Substitutions in a nanobody designed against an Acinetobacter DUF4334 protein

The target is a DUF4334 domain-containing protein from Acinetobacter.

Target sequence: MNQKTAYTDQFNQLKDKSYESADELIAFFDTLPEISIENIYGKWKSELLNGPWDVDFPIKIKSFGKWFRSKFDIDPVICYNEHGELFSNKKVMHGSASLWNIDFRGKTSATLVYDHVPLFGHFRQVDENIVMGVMSGKPFEGSPEHLHKDGNCVFYLERIQEFPAKFVES

Starting nanobody, numbered sequentially rather than by an antibody scheme: EVQLVESGGGLVQPGRSLTLSCAASGSTFSANIDGWYRQAPGKQRELVAAIYNRSKKYADSVKGRFTISRDNAKNSIYLQMNSLRPEDTALYYCARGDLLGGQKTYWGQGTQVTVSS

The two are predicted to dock like this:
Amino acid sequence: MNQKTAYTDQFNQLKDKSYESADELIAFFDTLPEISIENIYGKWKSELLNGPWDVDFPIKIKSFGKWFRSKFDIDPVICYNEHGELFSNKKVMHGSASLWNIDFRGKTSATLVYDHVPLFGHFRQVDENIVMGVMSGKPFEGSPEHLHKDGNCVFYLERIQEFPAKFVES
Amino acid sequence: EVQLVESGGGLVQPGRSLTLSCAASGSTFSANIDGWYRQAPGKQRELVAAIYNRSKKYADSVKGRFTISRDNAKNSIYLQMNSLRPEDTALYYCARGDLLGGQKTYWGQGTQVTVSS
């Protein structure tokens, strides 16, 4: 079994389990290789892994995914509106984000840095279409509860070619 | 325009299981927030479970015993209720909409679940 197949197989075994802490998920994250900023460009559907974090926030905003066009041209929170269309929600994180190479847990990898809140999304590569992410950062006024409870929130991105609904300018 | 029809309620003994079903019609939008509420006599309606994509939320009182799921092909939402207790007795409603915000929510007519020896 080659290394690409092994990571994808392990991830698929992990993604449908429920976790009482982030520890097992972060242990797997630590085994994954870094991803370059250039390789994370594109459109991505995002999902939380099933951990102890509260899912109220992503449900309430109808979170869908992310769109990385360039290092400083990011839509980090794409949501569905009431008409089933997709839009860039710039209110929930008070703006946008940028991409940086940041050292986290022993590897330097592409990291999503929100422009106006002290939150980071650290990425590692599972395969060419799947990226695993760990949120870190400091609490801020109005922050979602799930971002600040016992341990880091863990999520993943699945690459998509086209949005599944009309994308509207906000 | 959204219609929700619940089924699967009934009288069951404590410790037994029951599966509730909800058939949805009128909307084919795949990114729905769906859920189950319940209301016991003299009490306020409470959220039991919600589902959006792969994210699931449960009331503390049912965690580990109840499981929400959705079949998008059948446009149906399910609640698997295991290890039922008398305090689970309530009228159970299927719901779709802004469940956590409490606005613009569509409701079914409800299905009764009674847990009694």

All structures and binding outcomes here come from prediction, and none has been measured.

The first variant assessed is F29S, and its predicted binding is stronger than that of the starting design. Phe29, in the binder's CDR1, rests against target Gly84, whereas the small, polar serine makes no lasting contact. New interactions appear elsewhere: the backbone of binder Ala31 hydrogen-bonds to target Lys62, binder Tyr52 meets target Tyr80, and binder Asn53 hydrogen-bonds to target Lys45. Removing the bulky ring may let CDR1 and CDR2 settle more closely against the surface. This variant becomes the incumbent, the design on which further substitutions are made.

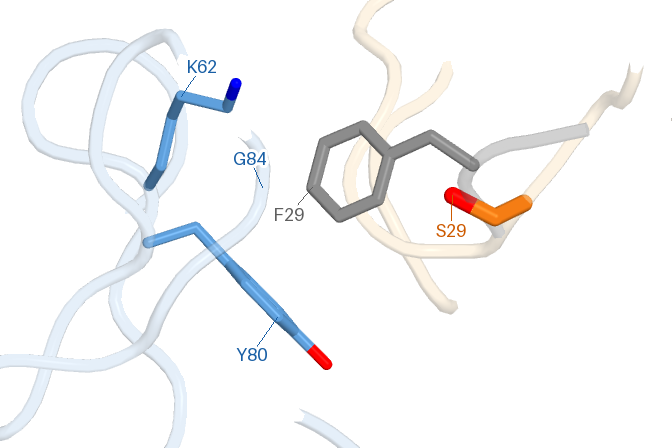
F29S, with the old side chain in gray, the new one in orange, and target Lys62, Tyr80 and Gly84 in blue. Throughout, dashed lines are the polar contacts of just the one model drawn; the discussion ignores those that don't recur across predictions.

Introduced into the incumbent, A31M produces a large loss in predicted binding. Ala31 in CDR1 lies against target Tyr80 while its backbone bonds to target Lys62. With methionine, the binder cannot be placed reliably on the target. A site that suits a methyl group probably has too little room for the longer side chain, and Ala31 is retained.

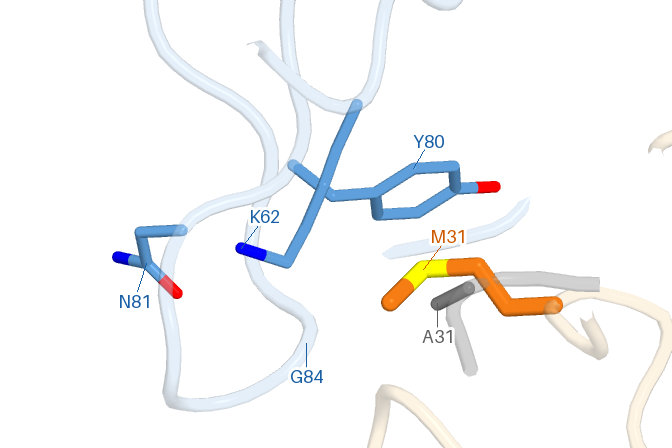
A31M, shown with target Lys62, Tyr80, Asn81 and Gly84.

Carrying I33T, the binder is expected to engage the target less readily. Ile33 in CDR1 contacts target Ile59 and Lys62, but threonine reaches only Ile59. The interactions that arrived with F29S disappear, although binder Ser30 gains a hydrogen bond to target Tyr80 and binder Ser55 gains contact with target Val55. The shorter, more polar threonine seems a poorer match for the hydrocarbon of an isoleucine and a lysine stem, and the incumbent stands.

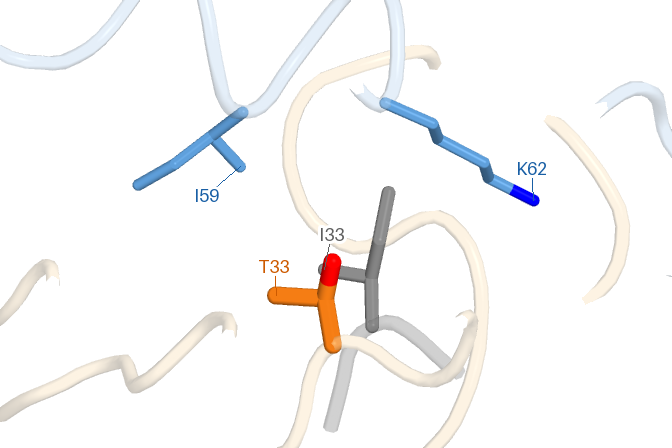
I33T, shown with target Ile59 and Lys62.

As a result of Y52G/N53R/R54K, predicted affinity falls sharply. In the incumbent's CDR2, Tyr52 sits against target Ile59, Lys62, Ser63 and Tyr80 and hydrogen-bonds to the backbone of Lys62 and Ser63. Binder Asn53 bonds to target Lys45 and Glu47, and binder Arg54 lies along Glu47. No dependable complex emerges for the variant. Losing the aromatic ring and placing a positive charge near Lys45 are both plausible causes, but their effects cannot be separated, and none of these substitutions is kept.

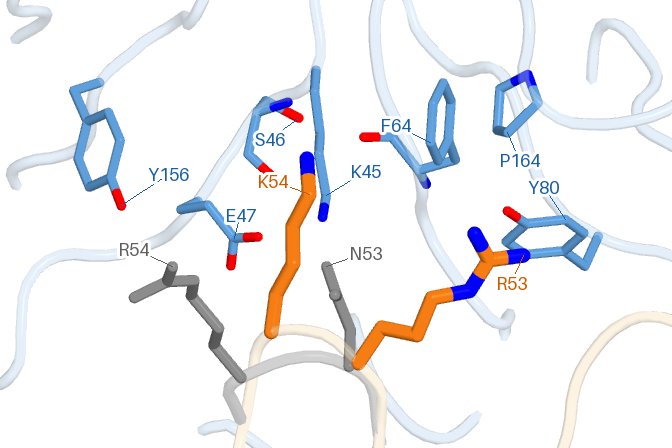
N53R and R54K laid onto the earlier design's pose, with target residues including Lys45, Glu47 and Tyr156.

For the I33N variant, modelled binding is far weaker than that of the incumbent. The contacts of binder Ile33 with target Ile59 and Lys62 give way to an arrangement too uncertain to interpret. Asparagine is more polar than threonine and fares worse, which suggests that this CDR1 position needs a nonpolar side chain. Isoleucine stays.

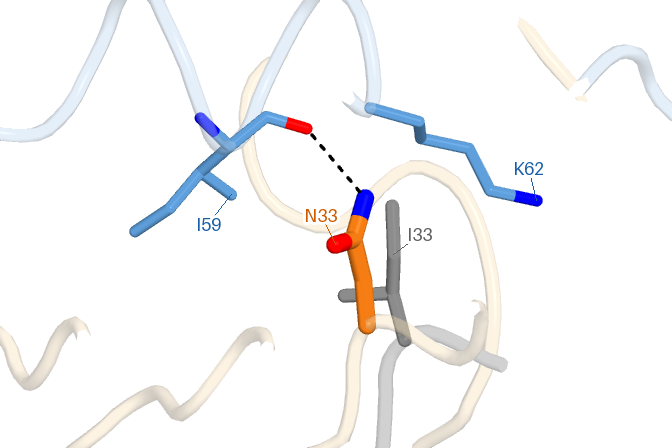
I33N, shown with target Ile59 and Lys62.

Added to the incumbent, N53D/G101A/Q103N produces a gain in predicted binding. In CDR2, Asp53 replaces the asparagine's hydrogen bonds to target Lys45 and Glu47 with a salt bridge to Lys45, although it also lies against the like-charged Glu47. In CDR3, Asn103 reaches target Lys62, where glutamine had no stable partner, and position 101 makes no persistent contact before or after.

The binder also shifts on the target. Its Tyr52 gains contact with target Pro58, and its Arg54 meets target Lys15 and forms a backbone hydrogen bond with target Glu47. Target Lys62 meanwhile loses its contact with binder Ile33 and its hydrogen bonds to binder Ala31 and Tyr52. The new salt bridge is a reasonable explanation for the gain, but no variant isolates it. All three substitutions are carried forward.

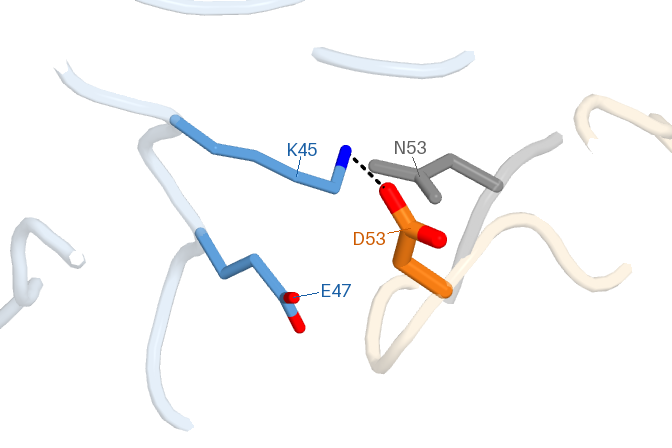
N53D, shown with target Lys45 and Glu47.

With L100A, the binder is predicted to bind less readily. Leu100 in CDR3 leans on target Tyr80 in the incumbent, whereas alanine only grazes Tyr80 and nearby Gly84. CDR2 loosens too: Tyr52 loses contact with target Ser63, and Arg54 gives up its backbone bond to target Glu47 and its packing against target Tyr156. The leucine's nonpolar bulk may help to brace the whole binder, and it is retained.

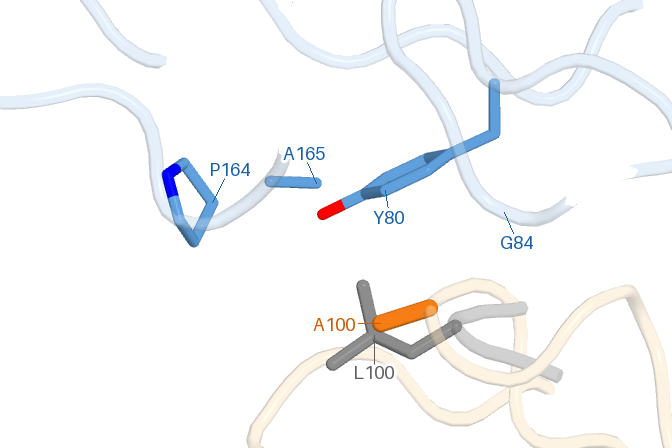
L100A, shown with target Tyr80, Gly84, Pro164 and Ala165.

Following G102R, computed affinity decreases greatly. Gly102 in CDR3 only brushes target Glu82, His83 and Gly84, and the arginine variant has no well-defined position on the target. Such light contacts do not readily explain the loss. The loop, with its present neighbouring residues, may depend on the small size or flexibility of glycine. The incumbent is unchanged.

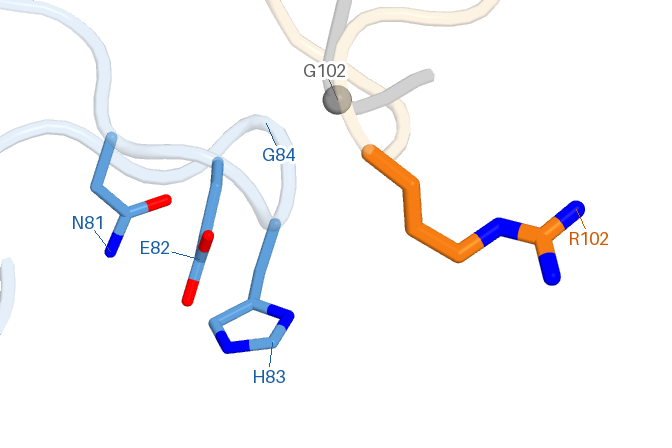
G102R laid onto the earlier design's pose, with target Asn81, Glu82, His83 and Gly84.

The L99H variant is assessed next, and its predicted binding is weaker than the incumbent's. Leu99 in CDR3 nestles against target Lys62 and Tyr80, while histidine holds no consistent contact. The binder moves, and its Ile33 and Tyr52 regain interactions with target Lys62, with Tyr52 also returning to target Tyr80. However, binder Tyr52, Asp53 and Arg54 lose their packing against target Pro58, Glu47 and Lys15, respectively. A polar imidazole appears less suited than leucine to a lysine stem and an aromatic ring, so Leu99 remains.

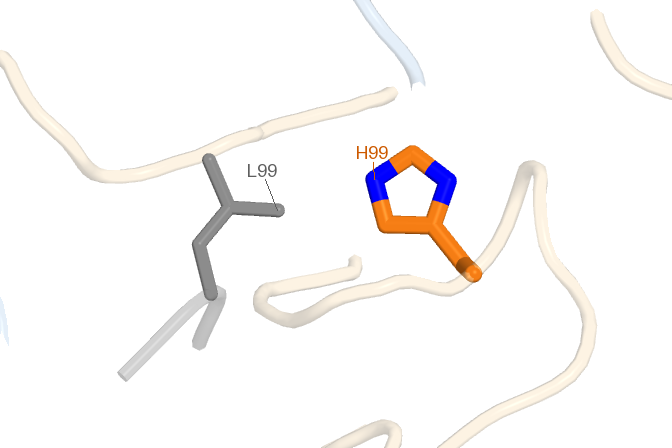
L99H, with the old binder laid onto the new pose and no target residue close enough to be drawn.

Placed in the incumbent, R54K causes a large loss in modelled binding. Arg54 in CDR2 forms salt bridges with target Asp16 and Glu47, hydrogen-bonds to target Tyr156, and lies against target Lys15 despite their like charges. Lysine preserves the charge, yet yields no credible docking arrangement. The site probably requires the reach and flat guanidinium group of arginine, which can engage several partners at once. This substitution could also suffice to explain the earlier Y52G/N53R/R54K result, and it is not adopted.

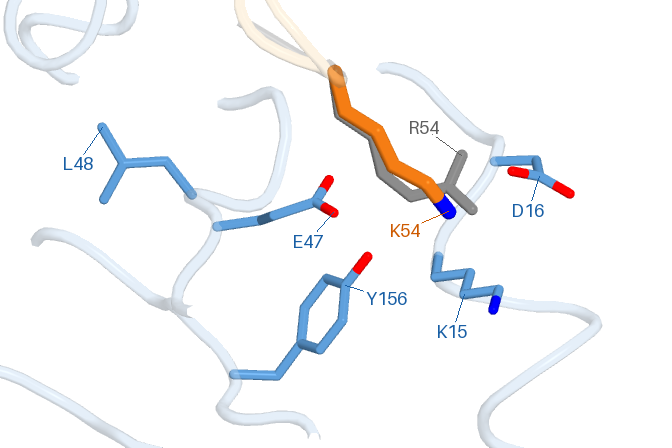
R54K laid onto the earlier design's pose, with target Lys15, Asp16, Glu47, Leu48 and Tyr156.

Bearing K56L/L100F/N103T, the binder is expected to bind far less readily. In the incumbent, Lys56 in CDR2 skims target Val55, Asp56 and Ile59, while Leu100 and Asn103 in CDR3 contact target Tyr80 and Lys62, respectively. The variant's placement is too uncertain to assign new contacts. A rigid phenylalanine might crowd Tyr80, but either of the other changes could be responsible, and the set is discarded.

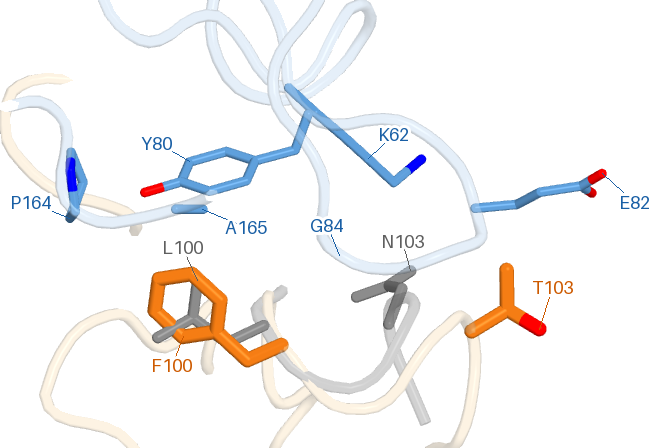
L100F and N103T laid onto the earlier design's pose, with target residues including Lys62, Tyr80 and Glu82.

As a result of K57R/G102R/N103G, predicted affinity decreases. Arg57 in CDR2 keeps the lysine's contact with target Asp56 and adds a salt bridge to it. In CDR3, Arg102 rests on target His83, while Gly103 loses the asparagine's contact with target Lys62 and only grazes target Glu82. Binder Arg54 moves away from target Lys15 but also loses its salt bridge and backbone bond to target Glu47, so the new contacts may come at the cost of more valuable ones. The loss is smaller than with G102R alone, perhaps because an adjacent glycine helps the loop accommodate arginine. The incumbent is kept.

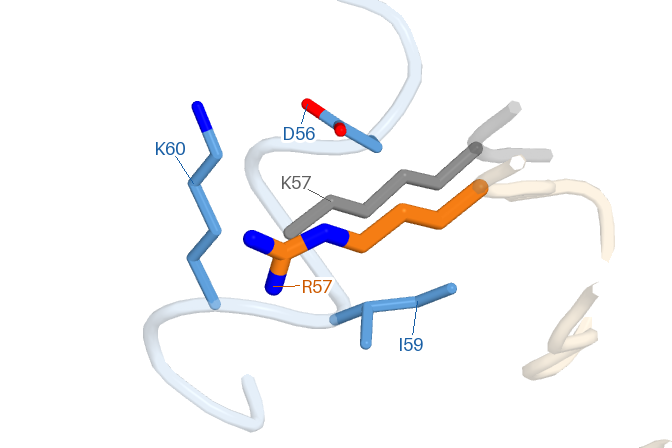
K57R, shown with target Asp56, Ile59 and Lys60.

In the Y52V variant, computed binding is far weaker than in the incumbent. Tyr52 in CDR2 spans target Pro58, Ile59 and Ser63 and hydrogen-bonds to the Ser63 backbone. With valine, no reliable binding mode is found. This short, branched side chain presumably can neither cover the same surface nor supply the hydrogen bond, and tyrosine is retained.

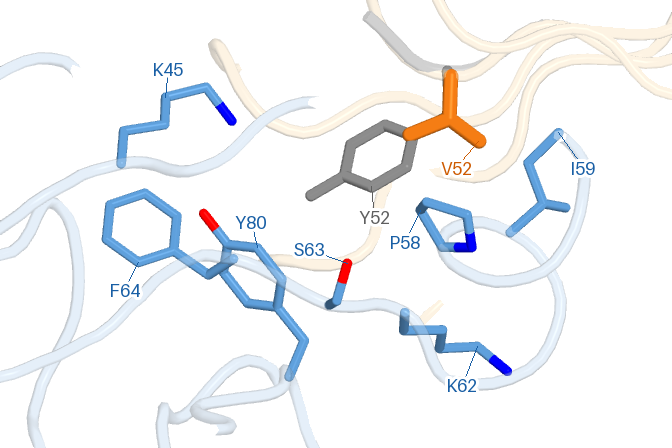
Y52V laid onto the earlier design's pose, with target residues including Pro58, Ile59, Lys62 and Ser63.

Introduced into the incumbent, R54H produces a steep drop in predicted binding. The links from binder Arg54 to target Asp16, Glu47 and Tyr156 cannot be traced in the variant, whose orientation is unresolved. Histidine is shorter and mostly uncharged at neutral pH. Together with the lysine result, this points to a need for both the charge and the shape of arginine, which stays in place.

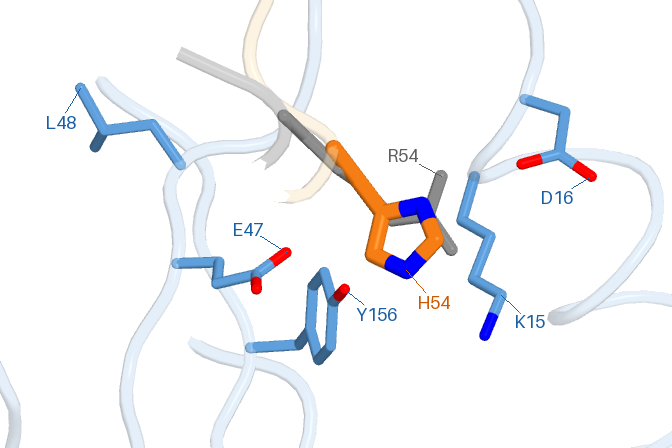
R54H, shown with target Lys15, Asp16, Glu47, Leu48 and Tyr156.

With Y52F/K57Q/N103S, the binder is modelled as binding much less readily, and no trustworthy complex is obtained. In CDR2, phenylalanine lacks the hydroxyl with which Tyr52 bonds to the backbone of target Ser63, and glutamine removes the positive charge beside target Asp56. In CDR3, serine shortens the side chain that meets target Lys62. Any of these changes could contribute, so the hydroxyl's importance is not established separately. None is carried forward.

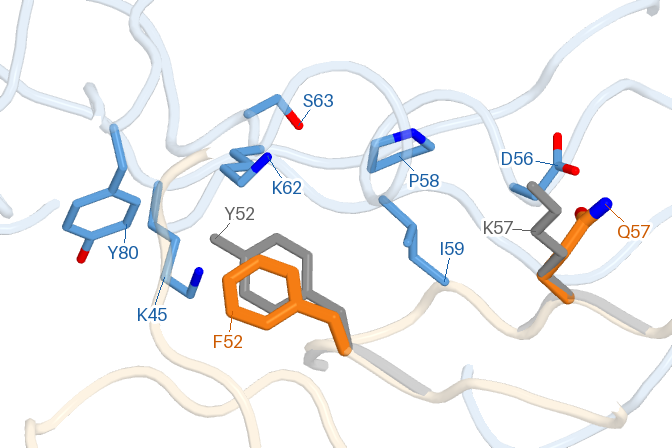
Y52F and K57Q laid onto the earlier design's pose, with target residues including Asp56, Pro58, Ile59 and Ser63.

As a consequence of G97V, predicted affinity increases. Neither glycine nor valine at this CDR3 position makes a sustained contact with the target, but binder Ile33 regains its contact with target Lys62. The effect therefore appears indirect. Valine may restrict the base of the loop or fill space within the binder, although the contacts do not settle the mechanism. The substitution is kept.

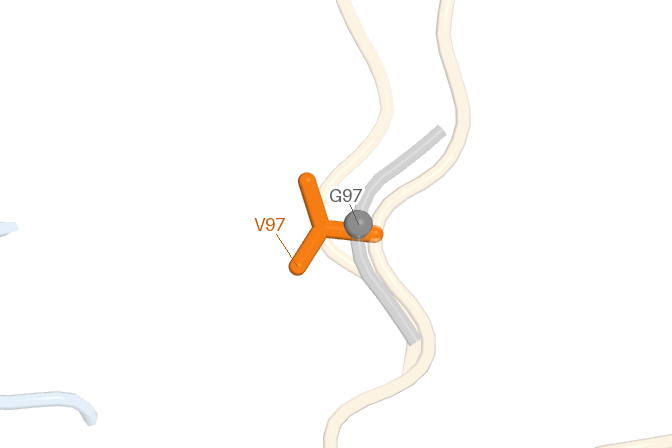
G97V, with no target residue close enough to be drawn.

The best design overall is this last variant, which carries F29S/N53D/G97V/G101A/Q103N. It is predicted to bind far more strongly than the starting nanobody, and its interface is modelled with confidence.

Final sequence: EVQLVESGGGLVQPGRSLTLSCAASGSTSSANIDGWYRQAPGKQRELVAAIYDRSKKYADSVKGRFTISRDNAKNSIYLQMNSLRPEDTALYYCARVDLLAGNKTYWGQGTQVTVSS

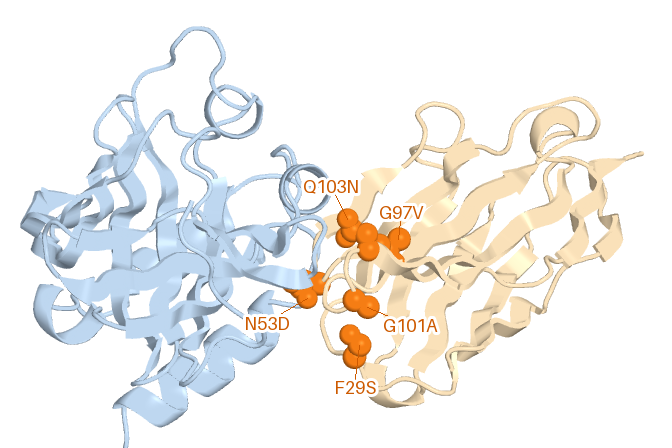
The final complex, with the target in pale blue, the binder in pale orange, and the side chains that differ from the start as orange spheres.

The predictions favor a binder anchored through CDR2. Position 54 calls for arginine, which links target Asp16, Glu47 and Tyr156, and position 52 for tyrosine, which covers target Pro58, Ile59, Lys62 and Ser63 and bonds to the Ser63 backbone. Alongside them, binder Ser55 bonds to the backbone of target Val55 and binder Lys57 lies against target Asp56, although neither is tested alone. Aspartate at binder position 53 pairs with target Lys45 and is favored as part of a set with Ala101 and Asn103.

Around this anchor, the predictions favor nonpolar binder side chains of matched size: alanine at 31 and leucine at 100 against target Tyr80, isoleucine at 33 against target Ile59 and Lys62, and leucine at 99 against Lys62 and Tyr80. Serine at 29 and valine at 97 appear to help indirectly. The changes to avoid in the binder are added bulk at 31, polar residues at 33 or 99, shortened side chains at 52 or 100, arginine in place of Gly102, and replacement of Arg54, even by lysine.